Biochemist: A surface of strands beside a helix mixes greasy side chains with polar and charged ones. A binder has to cover the first kind without stranding the second away from water. Here the target is a DUF4312 family protein from Bacillota, possibly just one domain of it, and the binder is a nanobody.

Target sequence: MYKELKHTLSLRGTGESKERAFNDVFSQIKPLVAKTFSNIVLQIEPQEVEVVSAIETSYTEKFLGILFPRKRIRYDIAVNITVRLRMIDMTEIQFEKRNEELSTVQRVLRMQ

Starting nanobody: EVQLVESGGGLVQAGGSLRLSCVASGITIKNHLLAWYRQPPGNERDWVATIVDSSTLYADSVKGRFTVSRDNAKNTLYLQMNSLEPEDTATYYCWDQDDFIWGQGTLVTVSS

Structural biologist: All the structures and binding effects we discuss are computed, not measured. Numbering runs sequentially along each chain, with no antibody scheme. The starting nanobody has no reliably predicted binding position.

Biochemist: If we swap in Val52Glu, in the nanobody's CDR2, does it hold the target any differently?

Structural biologist: Yes, it is predicted to lose hold. Neither version docks convincingly, so no contact explains why a carboxylate does worse than valine.

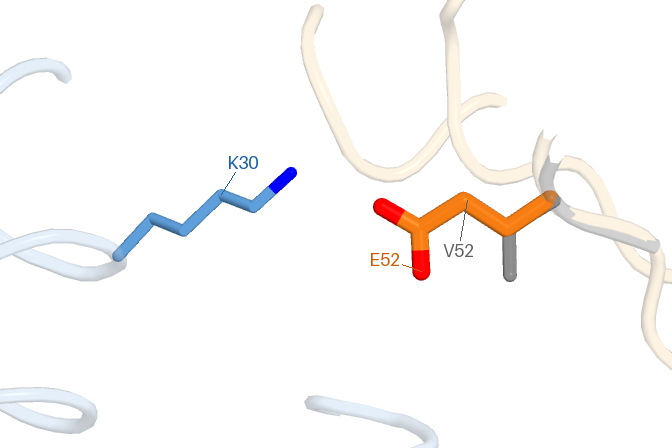
Val52Glu near target Lys30, with the old binder laid onto the new pose; in close-ups the old side chain is gray, the new one orange and target residues blue. Dashes in these pictures mark polar contacts in a single prediction; the text follows the consensus of the predictions, so the two can differ.

Biochemist: Is Val52Ser affinity-enhancing, affinity-reducing or neutral?

Structural biologist: Affinity-reducing, as modelled, and the pose is still uncertain. Both polar replacements do worse, which may reflect a preference for hydrophobic character. Valine stays.

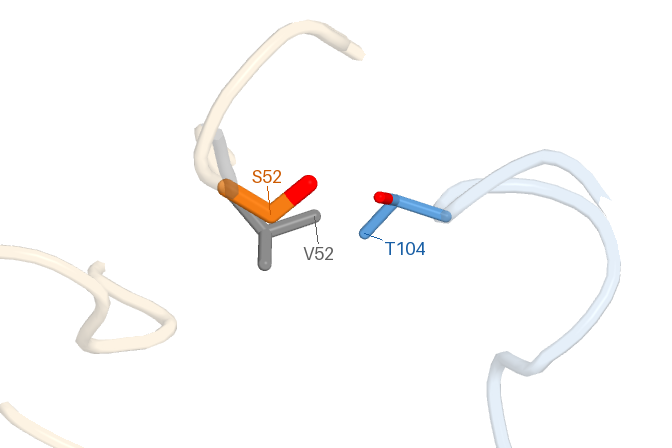
Val52Ser near target Thr104, with the old binder laid onto the new pose.

Biochemist: Is Asp53Ile, next along CDR2, worse at binding than the starting design?

Structural biologist: Yes, it is predicted to be worse. It trades a charge for a branched hydrocarbon, but without a dependable pose I can't say why that hurts.

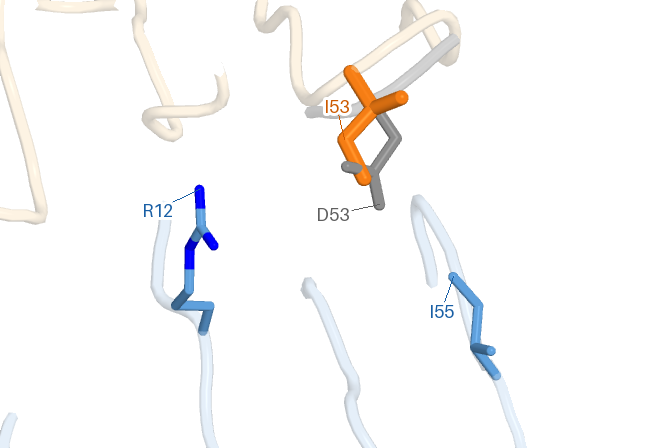
Asp53Ile with target Arg12 and Ile55.

Biochemist: Will the target be bound less tightly after Lys30Ser/Gln97Asn/Phe100Arg?

Structural biologist: No, more tightly in the prediction, and this becomes the best design so far. A credible pose appears. In CDR3, Asn97 rests against target Leu11, while Arg100 lies against target Gln28 and hydrogen-bonds to it, with a backbone hydrogen bond to target Lys35. Ser30, in CDR1, makes no lasting contact. The three mutations arrive together, so none can take the credit alone.

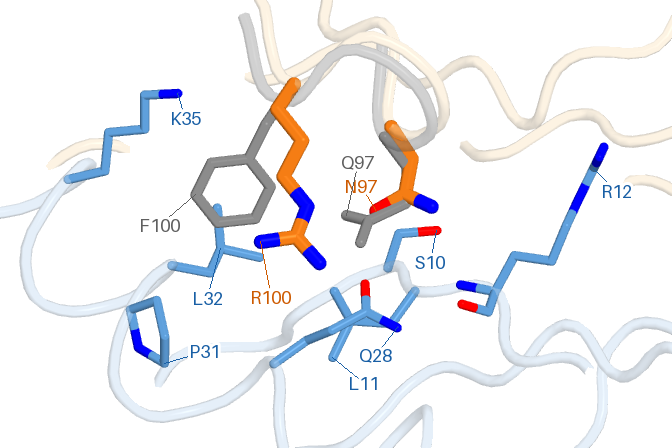
Gln97Asn and Phe100Arg with target Leu11, Gln28 and Lys35 among their neighbors.

Biochemist: Does adding His32Lys/Asn97Glu/Asp98Glu change its grip?

Structural biologist: Yes, the predicted grip is far weaker, and the pose becomes unreliable. Previously, His32 in CDR1 grazed target Arg12, Asn97 touched Leu11, and Asp98 formed a salt bridge with Arg12. Lysine might repel that arginine, or the glutamates might fit poorly, but the effects can't be separated.

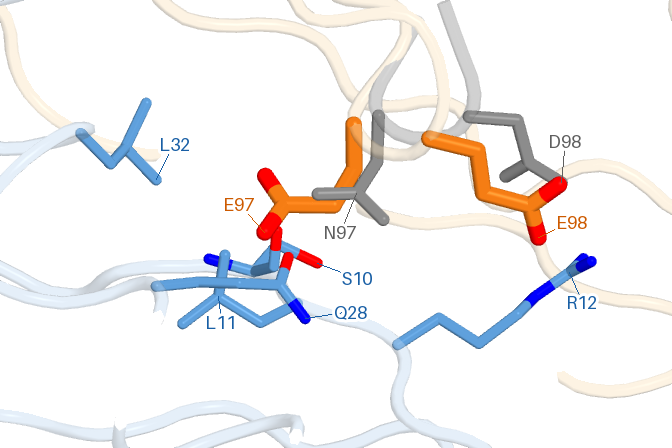
Asn97Glu and Asp98Glu laid onto the earlier pose, near target Leu11, Arg12 and Gln28.

Biochemist: How would you classify Arg100Thr?

Structural biologist: About neutral for predicted affinity, so arginine stays. Threonine keeps the backbone hydrogen bond to target Lys35 but gives up Gln28, and the nanobody's Val52 loses touch with target Val52 and Ala78. Arginine's contacts with Gln28 therefore seem dispensable.

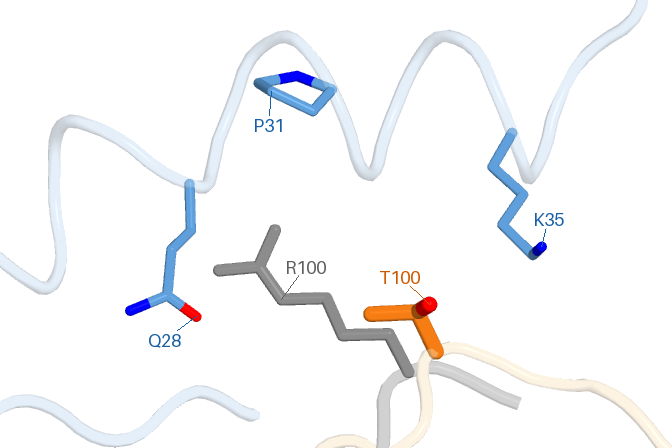
Arg100Thr with target Gln28, Pro31 and Lys35.

Biochemist: Does Leu33Glu, in CDR1, bind worse than the best design so far?

Structural biologist: Yes, far worse by prediction, with no trustworthy pose. Leucine lies on the target's strands, against Ser10, Leu11, Arg12 and Ala78. Even with an arginine nearby, a carboxylate there would probably shed water without enough compensation.

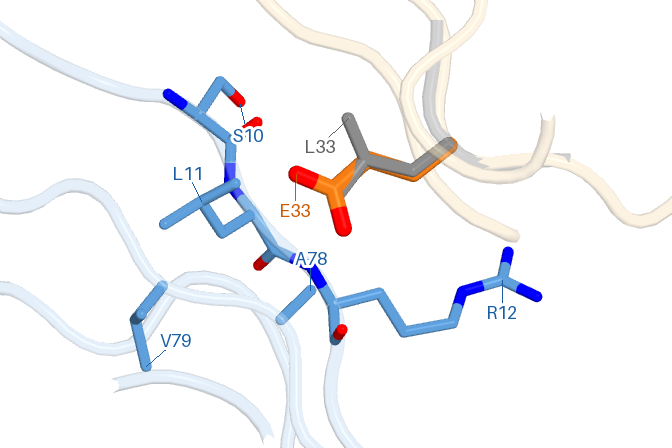
Leu33Glu laid onto the earlier pose, with target Ser10, Leu11, Arg12 and Ala78.

Biochemist: Does Arg100Lys loosen binding?

Structural biologist: Yes, the computed binding is much looser, and the complex is no longer well defined. Lysine keeps the charge but lacks the flat guanidinium group of the arginine that met target Gln28. Yet threonine gave up Gln28 at little cost, so the contacts don't explain this drop.

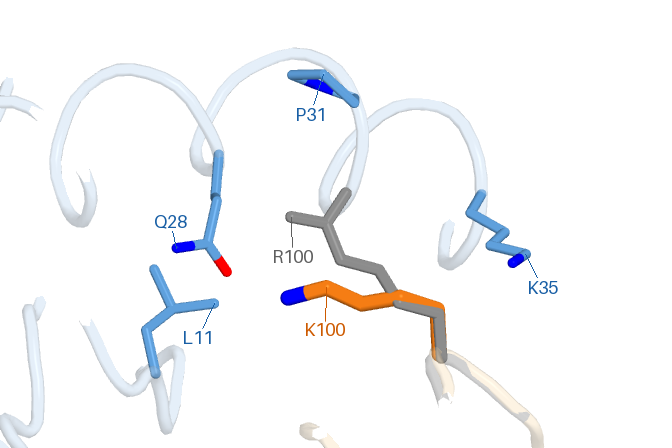
Arg100Lys laid onto the earlier pose, near target Gln28, Pro31 and Lys35.

Biochemist: Does Arg100Phe, which restores the starting residue, alter the hold?

Structural biologist: Yes, it is expected to hold on better, and we carry it forward. The hydrogen bonds at this position give way to a ring lying against target Gln28, Pro31, Leu32 and Lys35, a helical patch with plenty of hydrocarbon to cover. Elsewhere, the nanobody's Asp53 gains a salt bridge to target Arg12 and a hydrogen bond to Ser53, and its Asn97 bonds to Gln28. Evidently the pose doesn't require arginine here.

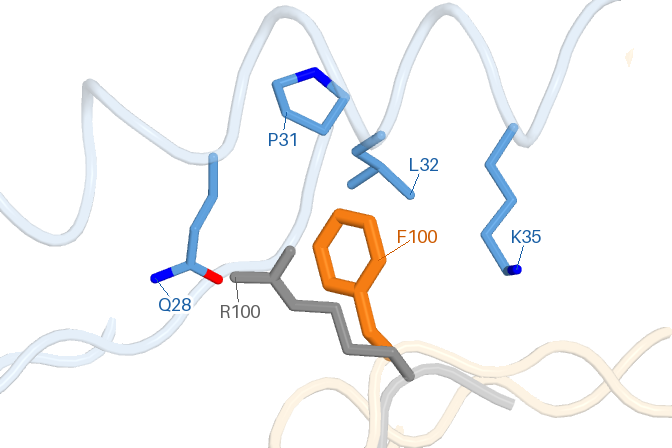
Arg100Phe with target Gln28, Pro31, Leu32 and Lys35.

Biochemist: Is Leu57Asp, in CDR2, enhancing, reducing or neutral?

Structural biologist: Strongly affinity-reducing in the model, which no longer settles on a pose. Leucine sat against target Glu50, Val52 and Asn80. Aspartate would put a negative charge beside Glu50, so repulsion is a plausible cause.

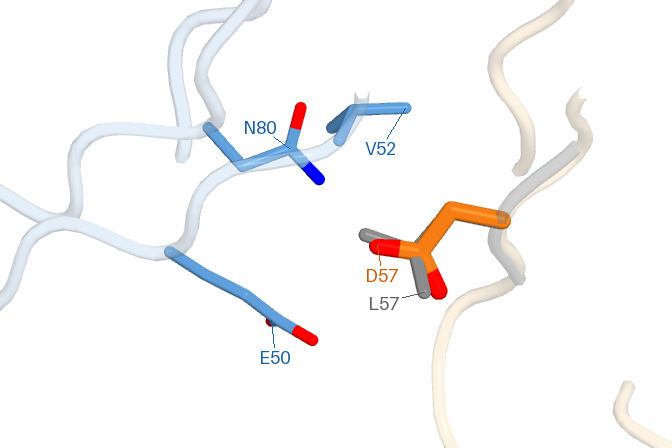
Leu57Asp laid onto the earlier pose, with target Glu50, Val52 and Asn80.

Biochemist: Is Asn97His a poorer binder than the best design so far?

Structural biologist: Yes, it is predicted to be poorer. Like asparagine, histidine touches target Leu11 and Arg12 and hydrogen-bonds to Gln28 and the Arg12 backbone. The losses lie elsewhere: the nanobody's Arg45 leaves target Thr36, and its Asp53 releases Arg12 and Ser53. Whether they cause the decline is unclear.

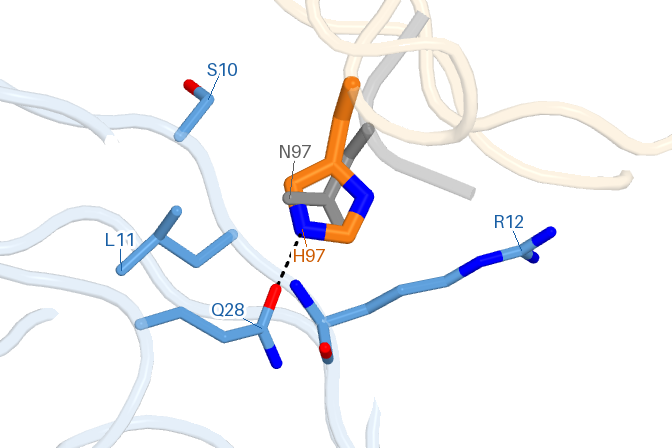
Asn97His with target Leu11, Arg12 and Gln28.

Biochemist: Will the target be held less tightly after Leu57Ser?

Structural biologist: No, more tightly, as computed, so serine is kept. It retains leucine's contact with target Val52 and hydrogen-bonds to Asn80, which leucine only touched. A small neutral hydroxyl seems to suit this polar spot better than hydrocarbon or negative charge. The gain comes even though the nanobody's Asp53 loses its bonds to target Arg12 and Ser53.

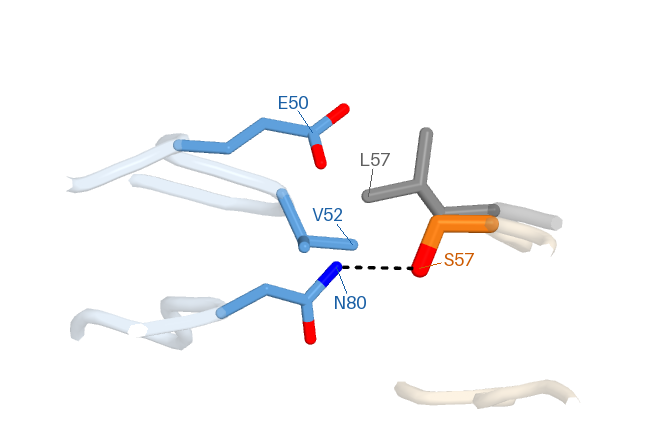
Leu57Ser with target Glu50, Val52 and Asn80.

Biochemist: Does Asn31Glu, in CDR1, make any difference to the hold?

Structural biologist: Not really; predicted binding is about the same, and asparagine stays. Both residues hydrogen-bond to target Arg12 through their backbone, which may be why the side chain matters little. The nanobody's Asp53 regains its salt bridge to Arg12 without evident benefit.

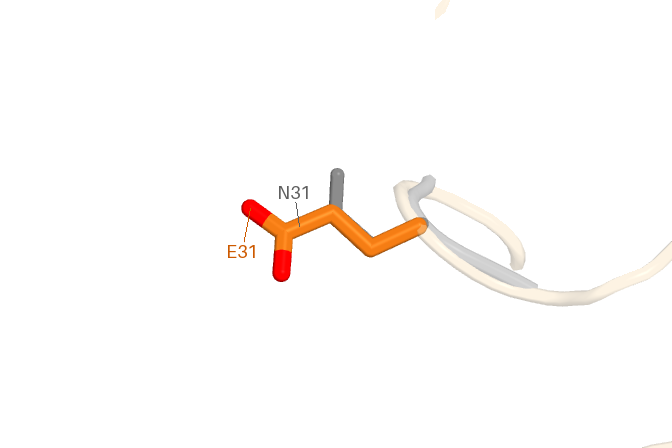
Asn31Glu, with no target residue close enough to be drawn.

Biochemist: Which class does Asn97Phe fall into?

Structural biologist: Affinity-enhancing, by prediction, making it the best design so far. Phenylalanine stays against target Leu11 and Arg12 but gives up the hydrogen bonds to Gln28 and the Arg12 backbone. The nanobody's Glu44, Arg45 and Thr50 also stop packing against target Phe37, Thr36 and Ser10, respectively. Burying a nonpolar ring may outweigh all this, and the more polar histidine gave no such gain.

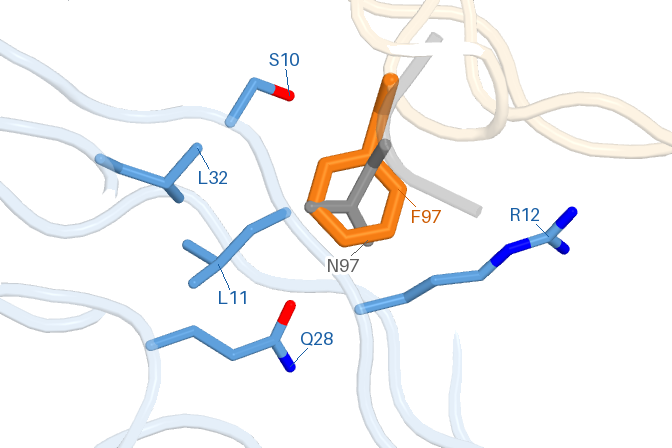
Asn97Phe with target Leu11, Arg12, Gln28 and Leu32.

Biochemist: Is Leu33Ile worse at binding than that design?

Structural biologist: Yes, far worse in the prediction, with no convincing pose. Isoleucine is just as hydrophobic but branches closer to the backbone, so it may not reproduce leucine's fit against target Ser10, Leu11 and Arg12. Shape appears to matter here as well as polarity.

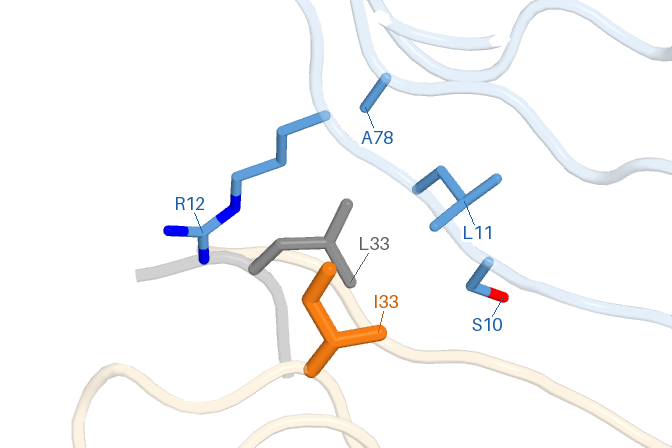
Leu33Ile with target Ser10, Leu11, Arg12 and Ala78.

Biochemist: Does Thr50Arg, in CDR2, weaken binding?

Structural biologist: Yes, the modelled binding is much weaker and the docking uncertain. Threonine hydrogen-bonds to target Ser10 and Asn80 at short range. A long, charged arginine probably can't fit the same space.

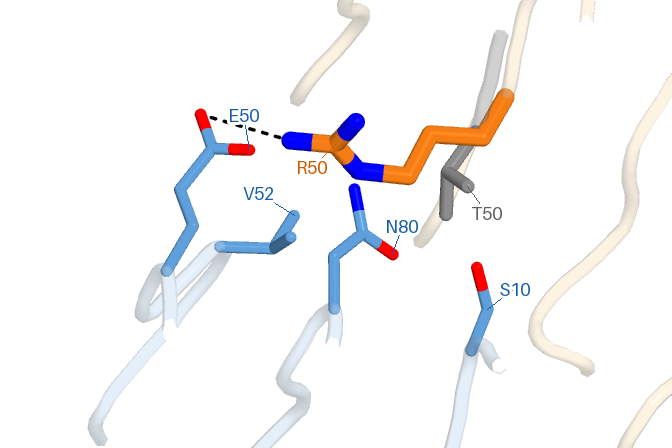
Thr50Arg with target Ser10, Glu50, Val52 and Asn80.

Biochemist: If we swap in Trp95His, in CDR3, does the grip change?

Structural biologist: Yes, it is predicted to improve, and histidine is kept. Tryptophan touched target Leu32, whereas histidine has no persistent target contact. Meanwhile, the nanobody's Phe97 moves from target Leu11 and Arg12 to Leu9, Ser10 and Leu32. My inference is that the smaller residue makes room for that ring to settle between strand and helix.

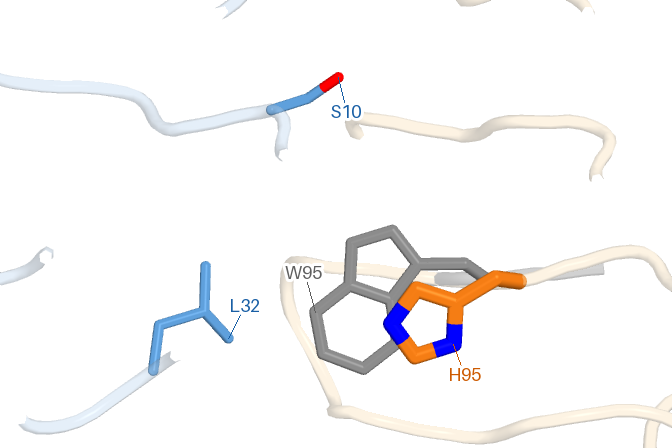
Trp95His with target Ser10 and Leu32.

Biochemist: How does Leu33Glu classify on this newer design?

Structural biologist: Strongly affinity-reducing again, as predicted, and the pose again becomes doubtful. Leucine still covers target Ser10, Leu11 and Arg12, and the intervening mutations apparently make a charge no easier to accommodate.

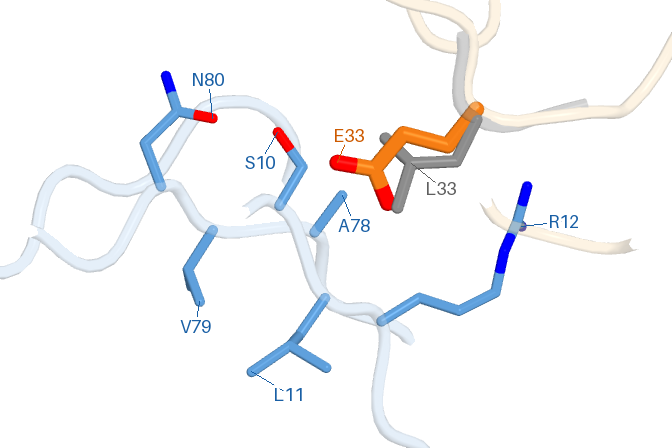
Leu33Glu laid onto the earlier pose, near target Ser10, Leu11 and Arg12.

Biochemist: Is Ser55His/Ser57Gln/Phe100Gln worse at binding than the best design so far?

Structural biologist: Yes, it is computed to be far worse, and it docks differently. Before, Ser55 in CDR2 hydrogen-bonded to the backbone of target Val52, Ser57 bonded to Glu50 and Asn80, and both touched Val52. Now His55 rests on target Ile55 and Gln57 on Ser53. Gln100 keeps Leu32 but loses the Lys35 contact that phenylalanine had. Losing the serines' hydrogen bonds may contribute, but no single mutation can be blamed.

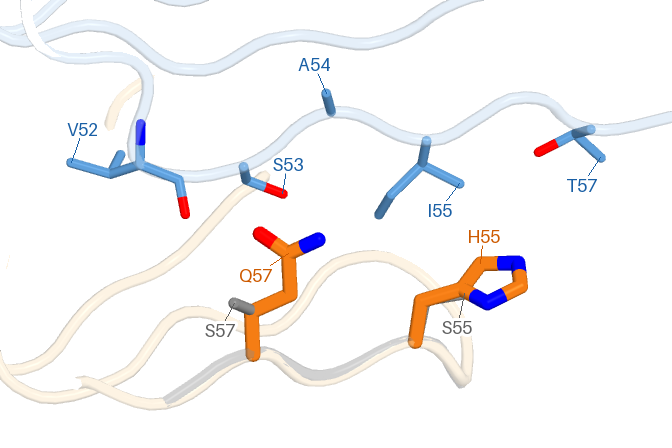
Ser55His and Ser57Gln near target Val52, Ser53 and Ile55, with the old binder laid onto the new pose.

Biochemist: Which design comes out best overall?

Structural biologist: The one carrying Lys30Ser/Leu57Ser/Trp95His/Gln97Phe relative to the start. It is predicted to bind far better, with a confidently modelled interface.

Final nanobody: EVQLVESGGGLVQAGGSLRLSCVASGITISNHLLAWYRQPPGNERDWVATIVDSSTSYADSVKGRFTVSRDNAKNTLYLQMNSLEPEDTATYYCHDFDDFIWGQGTLVTVSS

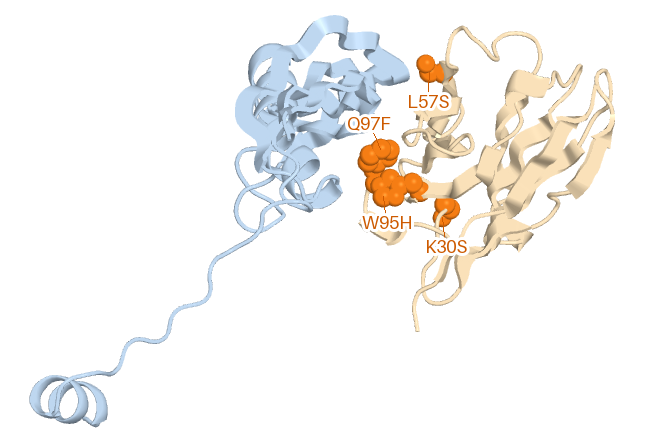
The final complex, with the target pale blue, the binder pale orange and side chains that differ from the start as orange spheres.

Biochemist: So what does this target want from a binder?

Structural biologist: The predictions favor well-fitted hydrophobic side chains alongside small polar ones. The nanobody's Leu33 covers target Ser10 through Arg12. Its Phe97 reaches Leu9, Ser10 and Leu32, apparently helped by a residue smaller than tryptophan at 95, and its Phe100 lies on Leu32 and Lys35. Short hydroxyl side chains at binder positions 50, 55 and 57 suit the strand surface around target Ser10, Glu50, Val52 and Asn80.

Target Arg12 takes a salt bridge from Asp98 and a backbone hydrogen bond from Asn31. The framework contributes too, though it was never varied: Tyr37 meets target His7 and the Thr8 backbone, Trp47 lies against Thr8 and Asn80, and Glu44 touches Leu5 and pairs with Lys3.

The predictions disfavor glutamate or even isoleucine at binder position 33, arginine at 50, aspartate at 57, histidine at 97 and lysine at 100. They reward close fit more consistently than added charge.